# Side-chain changes in a minibinder against bacterial ferredoxin

The binder covered a patch of bacterial ferredoxin formed mainly by two short helices and their adjoining loops, where acidic side chains lay among nonpolar ones.

Target sequence: MAYVIAEPCVGTKDNSCTEVCPVDCIHPTPDEPDYDAATQLYIDPEECIDCDACVEACPVDAIFAEDQIPDEWSAFVDLNAKYFQNA

Starting design, a helical minibinder of 92 residues: SPRRIALLKRIKLYFRNPEFVRLFMEIKRVLSSPEISEEEFERIVSNIRRMHALSPGLSMSELIEALEIMVSHLRSREEMRRLFERIRRRLQ

Backbone model:
Amino acid sequence: MAYVIAEPCVGTKDNSCTEVCPVDCIHPTPDEPDYDAATQLYIDPEECIDCDACVEACPVDAIFAEDQIPDEWSAFVDLNAKYFQNA
Amino acid sequence: SPRRIALLKRIKLYFRNPEFVRLFMEIKRVLSSPEISEEEFERIVSNIRRMHALSPGLSMSELIEALEIMVSHLRSREEMRRLFERIRRRLQ
């Protein structure tokens, strides 16, 4: 089970979540080349250890456990995963 | 809360140590079980003591608080509150 960053992050990219993630599975960070172009931040579901740290940190409440994400934002599940698959 | 976020930033540095990660993941595995035996509870307490030894920048109280935040979703709020009260009594 992973966590997912959804619509409230679009256009916000606050970065509090990247600063607290203990396994650094949230990208892009401000230091990464994709940061300026990315519309939101994304969680890598293969690296996420299912802690609540990012949820606690997000000021716009954009982050949900995959099984708790509102139905209206279900498309964000694949969107987060696909960010890490485009190599 | 700003205080809780600052605490999460502080504990993060210790997750660079693979042993710290392993001890945390063992705690999560026990907390994901439908029942927690007395033996499993003692394992949680032991793992927290070992994590504290690896995290000199945190007090025991701060470490326990950070862990409570990070595992809060694994059981009901009331179960976690009771469990962490018991943990605090053992580690004070």
């Amino acid at each position: 089970m992973a966590y997912v960053i959804a619509e409230p992050c679009v256009g916000t990219k606050d970065n509090s979540c990247t600063e607290v993630c203990p396994v650094d599975c949230i990208h892009p960070t401000p230091d990464e080349p994709d940061y300026d172009a990315a519309t939101q931040l994304y969680i890598d579901p293969e690296e996420c250890i299912d802690c609540d740290a990012c949820v606690e940190a997000c000021p716009v409440d954009a982050i949900f456990a995959e099984d708790q994400i509102p139905d209206e934002w279900s498309a964000f599940v694949d969107l987060n995963a696909k960010y890490f698959q485009n190599a | 809360s700003p205080r809780r976020i600052a605490l999460l930033k502080r504990i993060k540095l210790y997750f660079r140590n693979p042993e710290f990660v392993r001890l945390f993941m063992e705690i999560k595995r026990v907390l994901s079980s439908p029942e927690i035996s007395e033996e499993e509870f003692e394992r949680i307490v032991s793992n927290i003591r070992r994590m504290h030894a690896l995290s000199p920048g945190l007090s025991m109280s701060e470490l326990i608080e950070a862990l409570e935040i990070m595992v809060s979703h694994l059981r009901s709020r009331e179960e976690m509150r009771r469990l962490f009260e018991r943990i605090r009594r053992r580690l004070q």

All structures and binding effects described here were computed, not measured. Each round altered the best design so far, called the reference, and was judged against it.

## Round 1: His73Asn + Ile87Ala

Applied to the starting design, His73Asn + Ile87Ala was predicted to favor binding. In the loop after binder helix 4, His73 had hydrogen-bonded to target Tyr3 and rested against target Asp52. Asparagine gave up the Asp52 contact but bonded to both Tyr3 and Gln68 of the target, as suits an amide that can donate and accept hydrogen bonds. Binder position 87, in helix 5, made no lasting target contact in either form. Both changes were carried forward, their separate contributions unresolved.

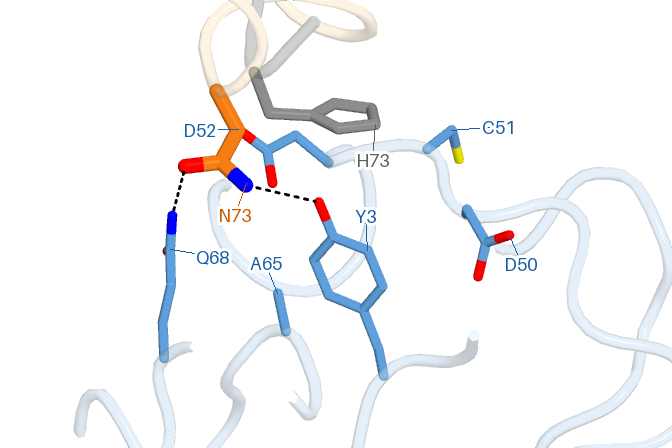
His73Asn, with the old side chain in gray, the new one in orange, and target residues including Tyr3, Asp52 and Gln68 in blue. Throughout, dashed lines are the polar contacts of just the one model drawn; the text follows the consensus of the predictions, so the two can differ.

## Round 2: Val71Phe

Val71Phe appeared in the models to improve binding and was kept. Neither side chain at this helix 4 position steadily touched the target, and binder Lys28 lost a hydrogen bond to the backbone of target Asp50. The contacts therefore did not explain the gain.

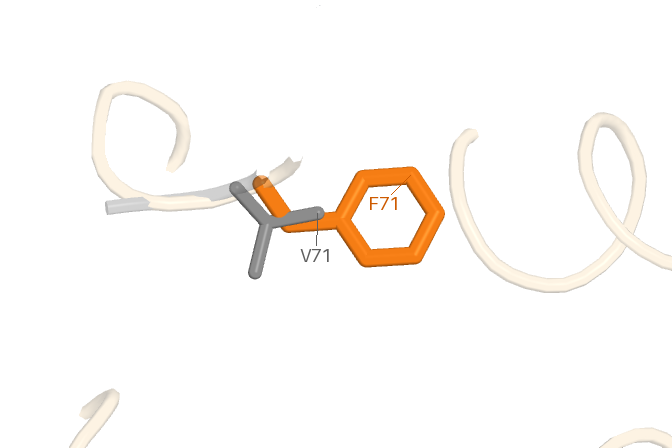
Val71Phe, with no target residue near enough to be drawn.

## Round 3: Asn47Leu

Compared with the reference, the binder carrying Asn47Leu showed essentially the same predicted affinity. This helix 3 position engaged the target neither before nor after, although binder Phe24 picked up a contact with target Cys51. The reference stood.

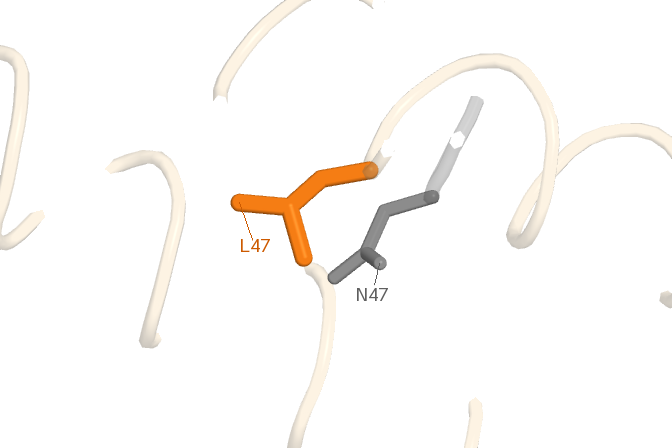
Asn47Leu, without any target residue in range.

## Round 4: Lys12Asp + Ile69Thr

Under Lys12Asp + Ile69Thr, the interface was expected to become much weaker. From binder helix 1, Lys12 had formed a salt bridge with target Asp24, hydrogen-bonded to the target backbone at Thr18 and Cys21, and lain along Val20, Cys21 and Pro22. Aspartate, shorter and presumably unwelcome near another acid, kept only the Val20 and Pro22 contacts. In binder helix 4, Thr69 touched target Glu56 as isoleucine had. The lysine was the likelier loss, though not isolated here, and the pair was dropped.

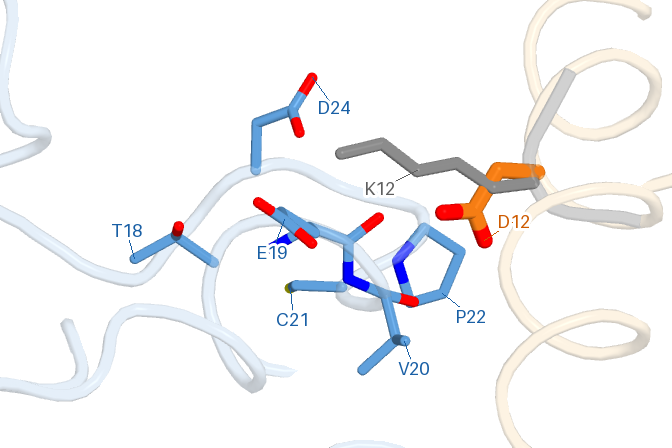
Lys12Asp beside target Thr18, Val20, Cys21, Pro22 and Asp24.

## Round 5: Ile5Pro + Phe15Leu

Introduced into the reference, Ile5Pro + Phe15Leu was predicted to disfavor binding strongly and was discarded. In binder helix 1, Ile5 had rested on target Ala57, and Phe15 on target Pro22. The variant could not be placed reliably on the target, so its contacts were unknown. Proline may have disrupted the helix, and leucine may have covered Pro22 less well.

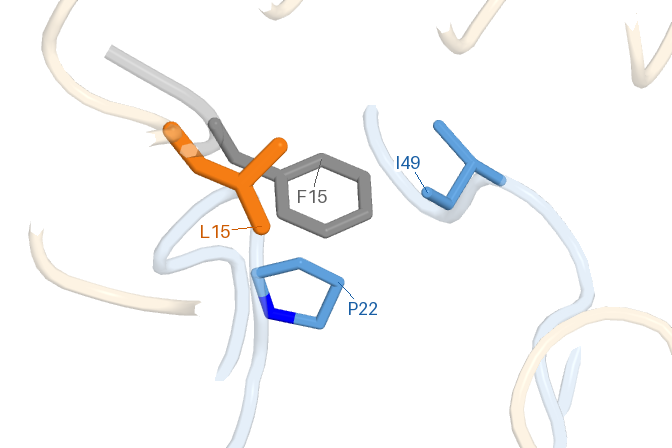
Phe15Leu with target Pro22 and Ile49.

## Round 6: Lys12Ile

As modelled, Lys12Ile appeared to impair binding severely and was not kept. Isoleucine preserved the contacts with target Val20, Cys21 and Pro22, but made neither the backbone hydrogen bonds nor the salt bridge to target Asp24. This suggested that much of the lysine's value lay in its charged tip.

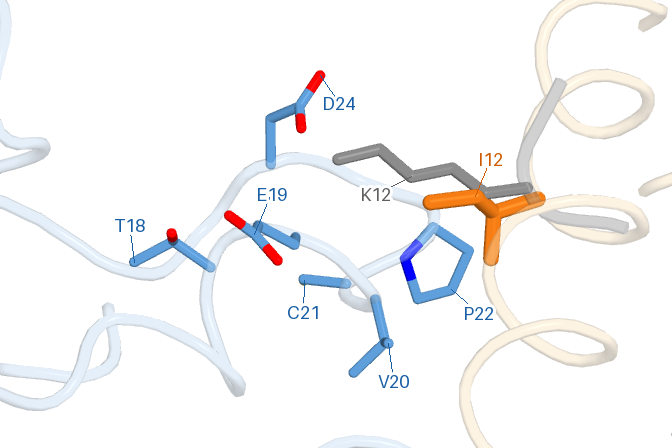
Lys12Ile facing target Thr18 through Pro22 and Asp24.

## Round 7: Lys9Ile + Asn73His

Relative to the reference, the binder carrying Lys9Ile + Asn73His showed a loss of computed affinity. In binder helix 1, Ile9 still touched target Glu19 but could not replace the lysine's salt bridge to it. The restored His73 kept the hydrogen bond to target Tyr3, traded the one to Gln68 for one to the Asp50 backbone, and leaned on target Tyr3, Cys51 and Asp52. Either change could have been responsible, and neither was retained.

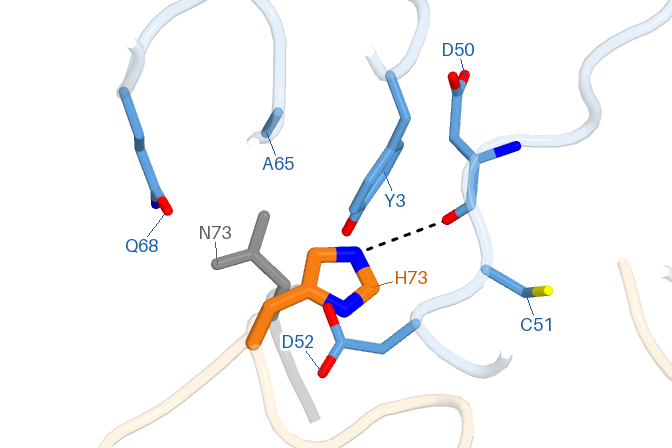
Asn73His among target Tyr3, Asp50, Cys51, Asp52 and Gln68.

## Round 8: Ser72Arg

With Ser72Arg, the interface was predicted to become stronger. At the end of binder helix 4, serine had offered a hydrogen bond to target Asp52. Arginine lay against that residue and formed salt bridges with both it and target Glu56, while the backbone of binder Ser1 gained a hydrogen bond to Glu56. A long cationic side chain able to reach both acids plausibly accounted for the gain. The change joined the reference.

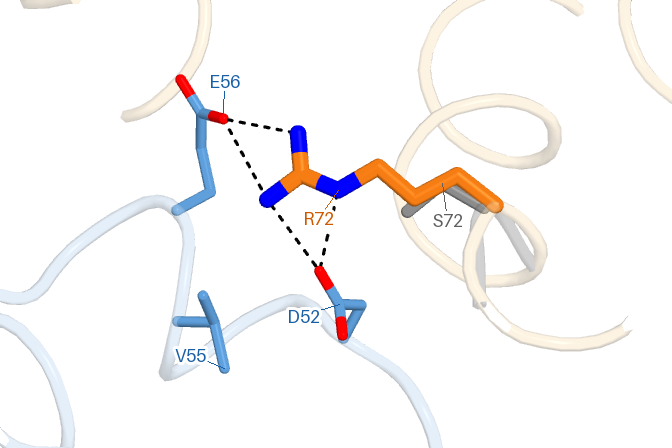
Ser72Arg with target Asp52, Val55 and Glu56.

## Round 9: Pro56Gly

Applied to the reference, Pro56Gly was computed to be about neutral for binding and was not adopted. This binder loop position had no persistent target contact with either residue, so any added flexibility apparently mattered little.

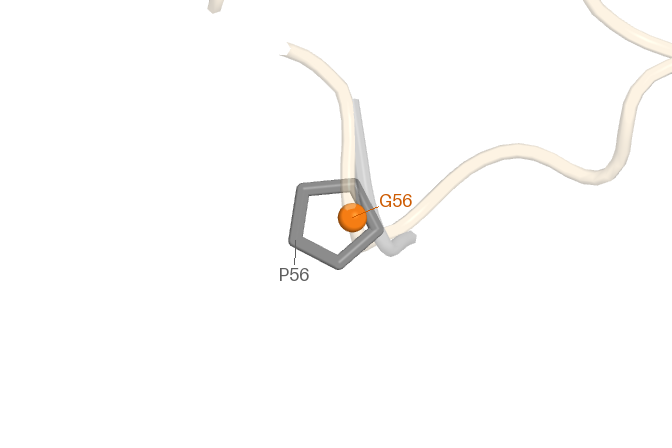
Pro56Gly, with no target residue close enough to show.

## Round 10: Arg4Lys

Arg4Lys appeared to have little effect on predicted binding. Lysine, in binder helix 1, stayed against target Glu56 but lost the salt bridge. The preserved positive charge, or the pairing of binder Arg72 with the same glutamate, may have cushioned that loss. Arg4 remained in the reference.

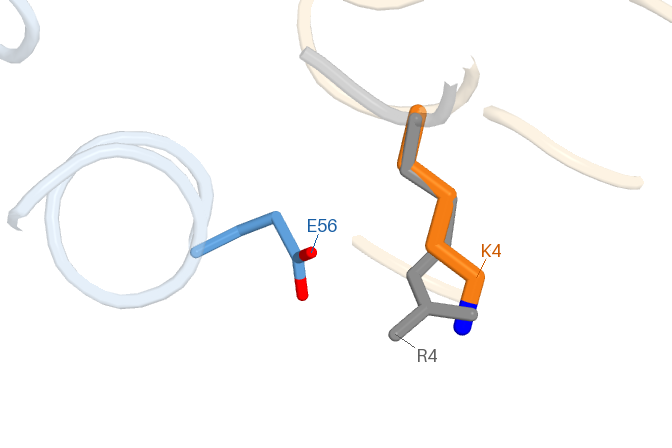
Arg4Lys next to target Glu56.

## Round 11: Ile5Leu + Lys28Gln

Against the reference, the binder carrying Ile5Leu + Lys28Gln showed no clear shift in modelled affinity. Binder Leu5 sat on target Ala57 as isoleucine had. In helix 2, Gln28 lost the salt bridge to target Asp50 but hydrogen-bonded to its backbone, while keeping the bond to the Ile49 backbone. Binder Phe15 and Met70 gained contacts with target Ile49 and Ala53, respectively, and binder Ser1 lost its hydrogen bond. Gains and losses may have cancelled, and the pair was not carried forward.

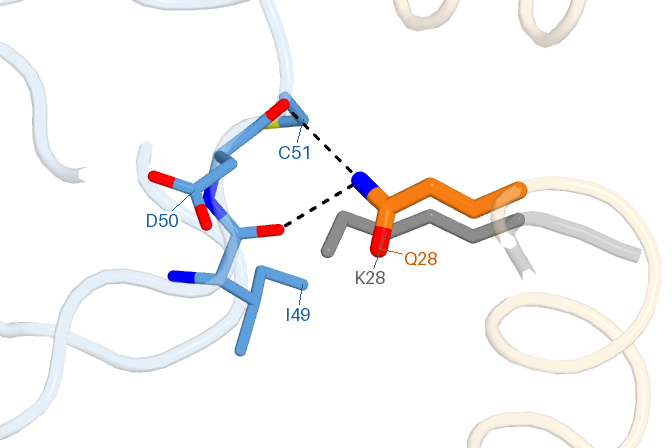
Lys28Gln with target Ile49, Asp50 and Cys51.

## Round 12: Ser1Tyr

Under Ser1Tyr, the interface was expected to weaken greatly, and serine was kept. The backbone hydrogen bond from the binder's first residue to target Glu56 disappeared, and tyrosine only grazed target Glu56 and Pro59. The ring may have fitted poorly, but that bond had been lost harmlessly in round 11, so the contacts did not fully explain the drop.

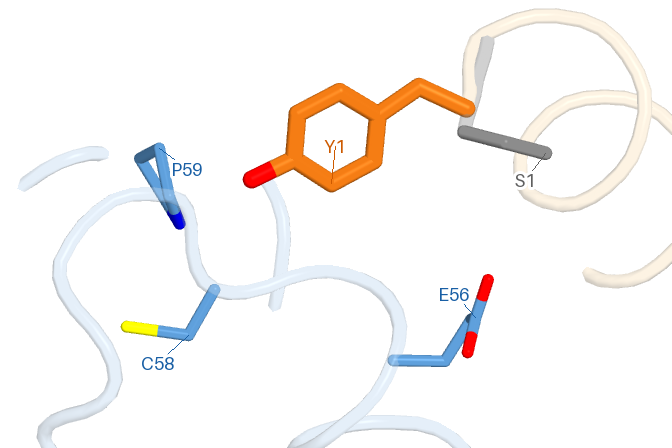
Ser1Tyr near target Glu56, Cys58 and Pro59.

## Round 13: Phe24Leu + Lys28Glu

Made in the reference, Phe24Leu + Lys28Glu was predicted to disfavor binding heavily and was rejected. In binder helix 2, Leu24 scarcely reached target Ile49, on which phenylalanine had rested. Glu28 lost the bond to the Ile49 backbone and set a negative charge beside target Asp50, formerly a salt-bridge partner. Binder Lys12 also lost contact with target Pro22. Repulsion and looser packing could both have contributed.

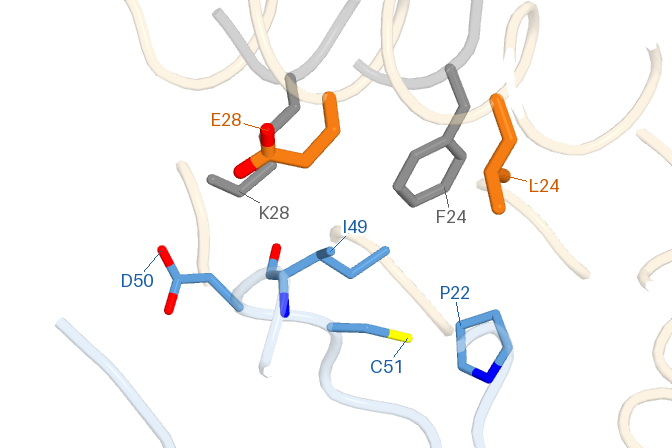
Phe24Leu + Lys28Glu with target Pro22, Ile49, Asp50 and Cys51.

## Round 14: Lys12Ala

Lys12Ala appeared in the computation to impair binding and was set aside. Alanine touched only target Pro22, from which binder Met70 withdrew. All three replacements of Lys12 removed its polar contacts. Alanine may have cost less because it added neither a negative charge nor a bulky branch.

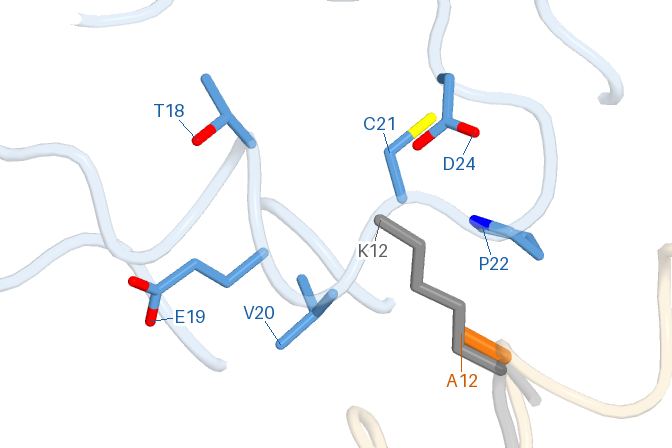
Lys12Ala opposite target Thr18 through Pro22 and Asp24.

## Round 15: Phe15Tyr

In comparison to the reference, the binder carrying Phe15Tyr showed lower predicted affinity. The ring still met target Pro22, but binder Lys12 lost its own contact there, and binder Lys28 lost its salt bridge to target Asp50. The added hydroxyl may have shifted the fit, at a cost that a new contact between binder Met70 and target Ala53 did not offset. Phenylalanine stayed.

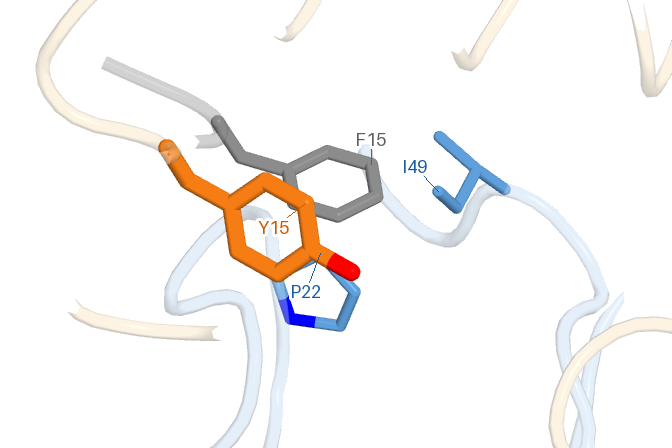
Phe15Tyr beside target Pro22 and Ile49.

## Round 16: Leu8Ile

With Leu8Ile, the modelled interface became far weaker, and the change was dropped. Both isomers reached from binder helix 1 to target Val20, Ala53 and Glu56. Nearby, binder Lys12 moved a backbone hydrogen bond from target Thr18 to Glu19, and binder Lys9 came against target Val20. Branching closer to the backbone may have altered how the helix sat, although the contacts hardly explained so large a loss.

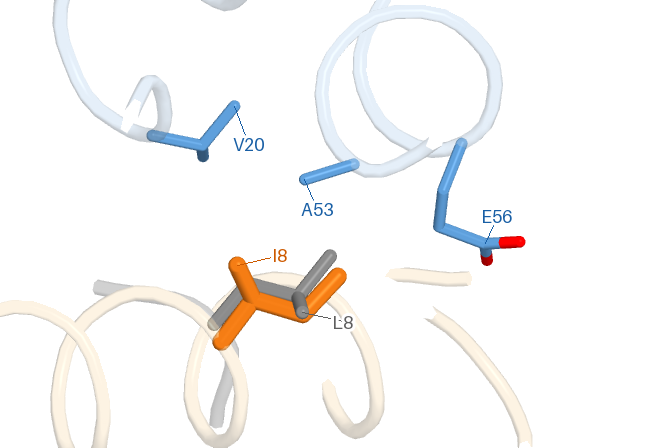
Leu8Ile with target Val20, Ala53 and Glu56.

## Round 17: Met70Thr

Applied to the reference, Met70Thr was computed to disfavor binding and was not kept. From binder helix 4, methionine had spanned target Pro22 and Cys51. Threonine retained only Cys51 of the two, and a new hydrogen bond between its backbone and that of target Asp52 apparently did not make up for the shorter reach.

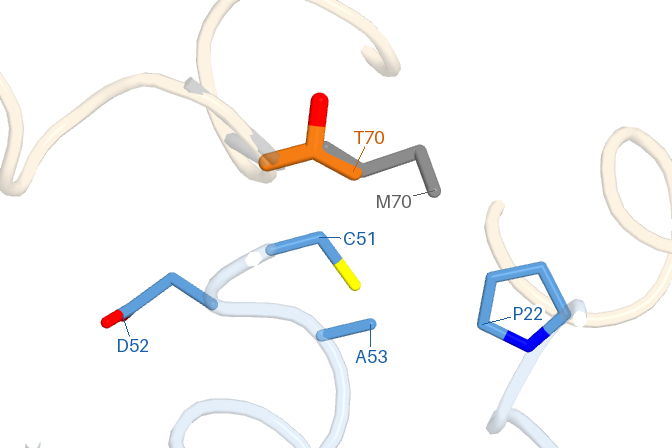
Met70Thr with target Pro22, Cys51, Asp52 and Ala53.

## Round 18: Leu8Phe

Leu8Phe appeared to impair predicted binding sharply, and leucine was retained. Phenylalanine touched the same target residues, but binder Ser1 lost its bond to target Glu56 and binder Met70 left target Pro22, while binder Lys12 gained a bond to the backbone of target Glu19. Together with Leu8Ile, this suggested a site sensitive to shape, where nonpolar character alone was insufficient.

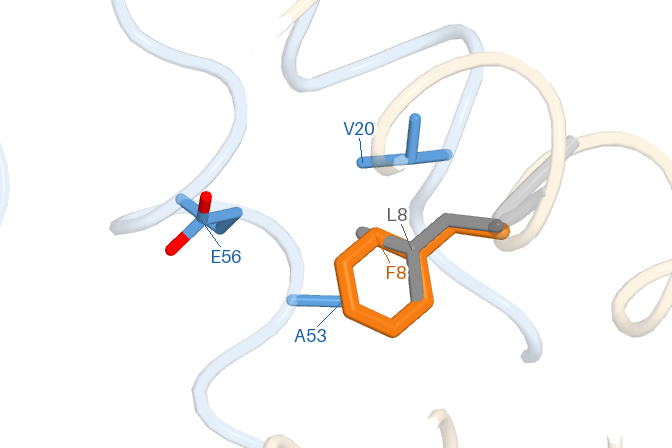
Leu8Phe among target Val20, Ala53 and Glu56.

## Final design: Val71Phe + Ser72Arg + His73Asn + Ile87Ala

The best design was the reference established in round 8. Its interface was modelled with confidence, and it was predicted to bind far better than the starting design.

Final sequence: SPRRIALLKRIKLYFRNPEFVRLFMEIKRVLSSPEISEEEFERIVSNIRRMHALSPGLSMSELIEALEIMFRNLRSREEMRRLFERARRRLQ

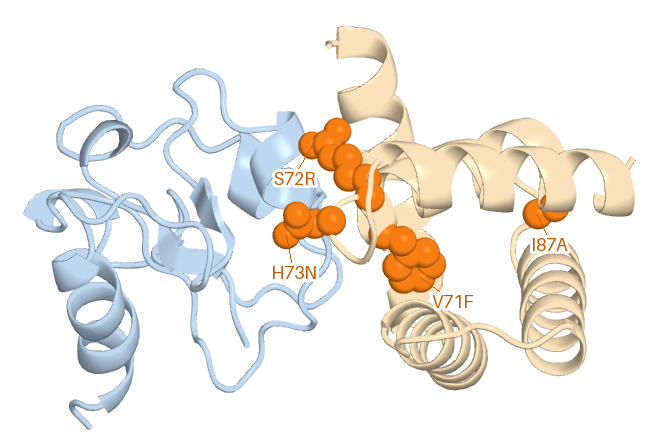
The final complex, with the target in pale blue, the binder in pale orange, and side chains that differ from the start as orange spheres.

## What this target wants from a binder

The predictions favored positive side chains facing the target's acids, arranged around closely fitted nonpolar contacts. Binder position 12 called for lysine, which reached both target Asp24 and the neighboring backbone. Position 72 did better with arginine bridging target Asp52 and Glu56. Support for binder Lys9 at target Glu19, and for binder Asn73 at target Tyr3 and Gln68, came only from paired changes.

Among the binder's nonpolar residues, the models preferred Leu8 against target Val20 and Ala53, Phe15 on target Pro22, and Met70 across target Pro22 and Cys51. Binder Phe71 helped without a steady contact. Lysine was tolerated at position 4, as were leucine at 5 and glutamine at 28 together.

The predictions argued against replacing binder Lys12, reshaping Leu8, shortening Met70, or placing tyrosine at position 1 or 15. Less certainly, because the changes came in pairs, they also argued against proline in helix 1, a smaller side chain at position 24, and acidic residues facing target Asp24 or Asp50.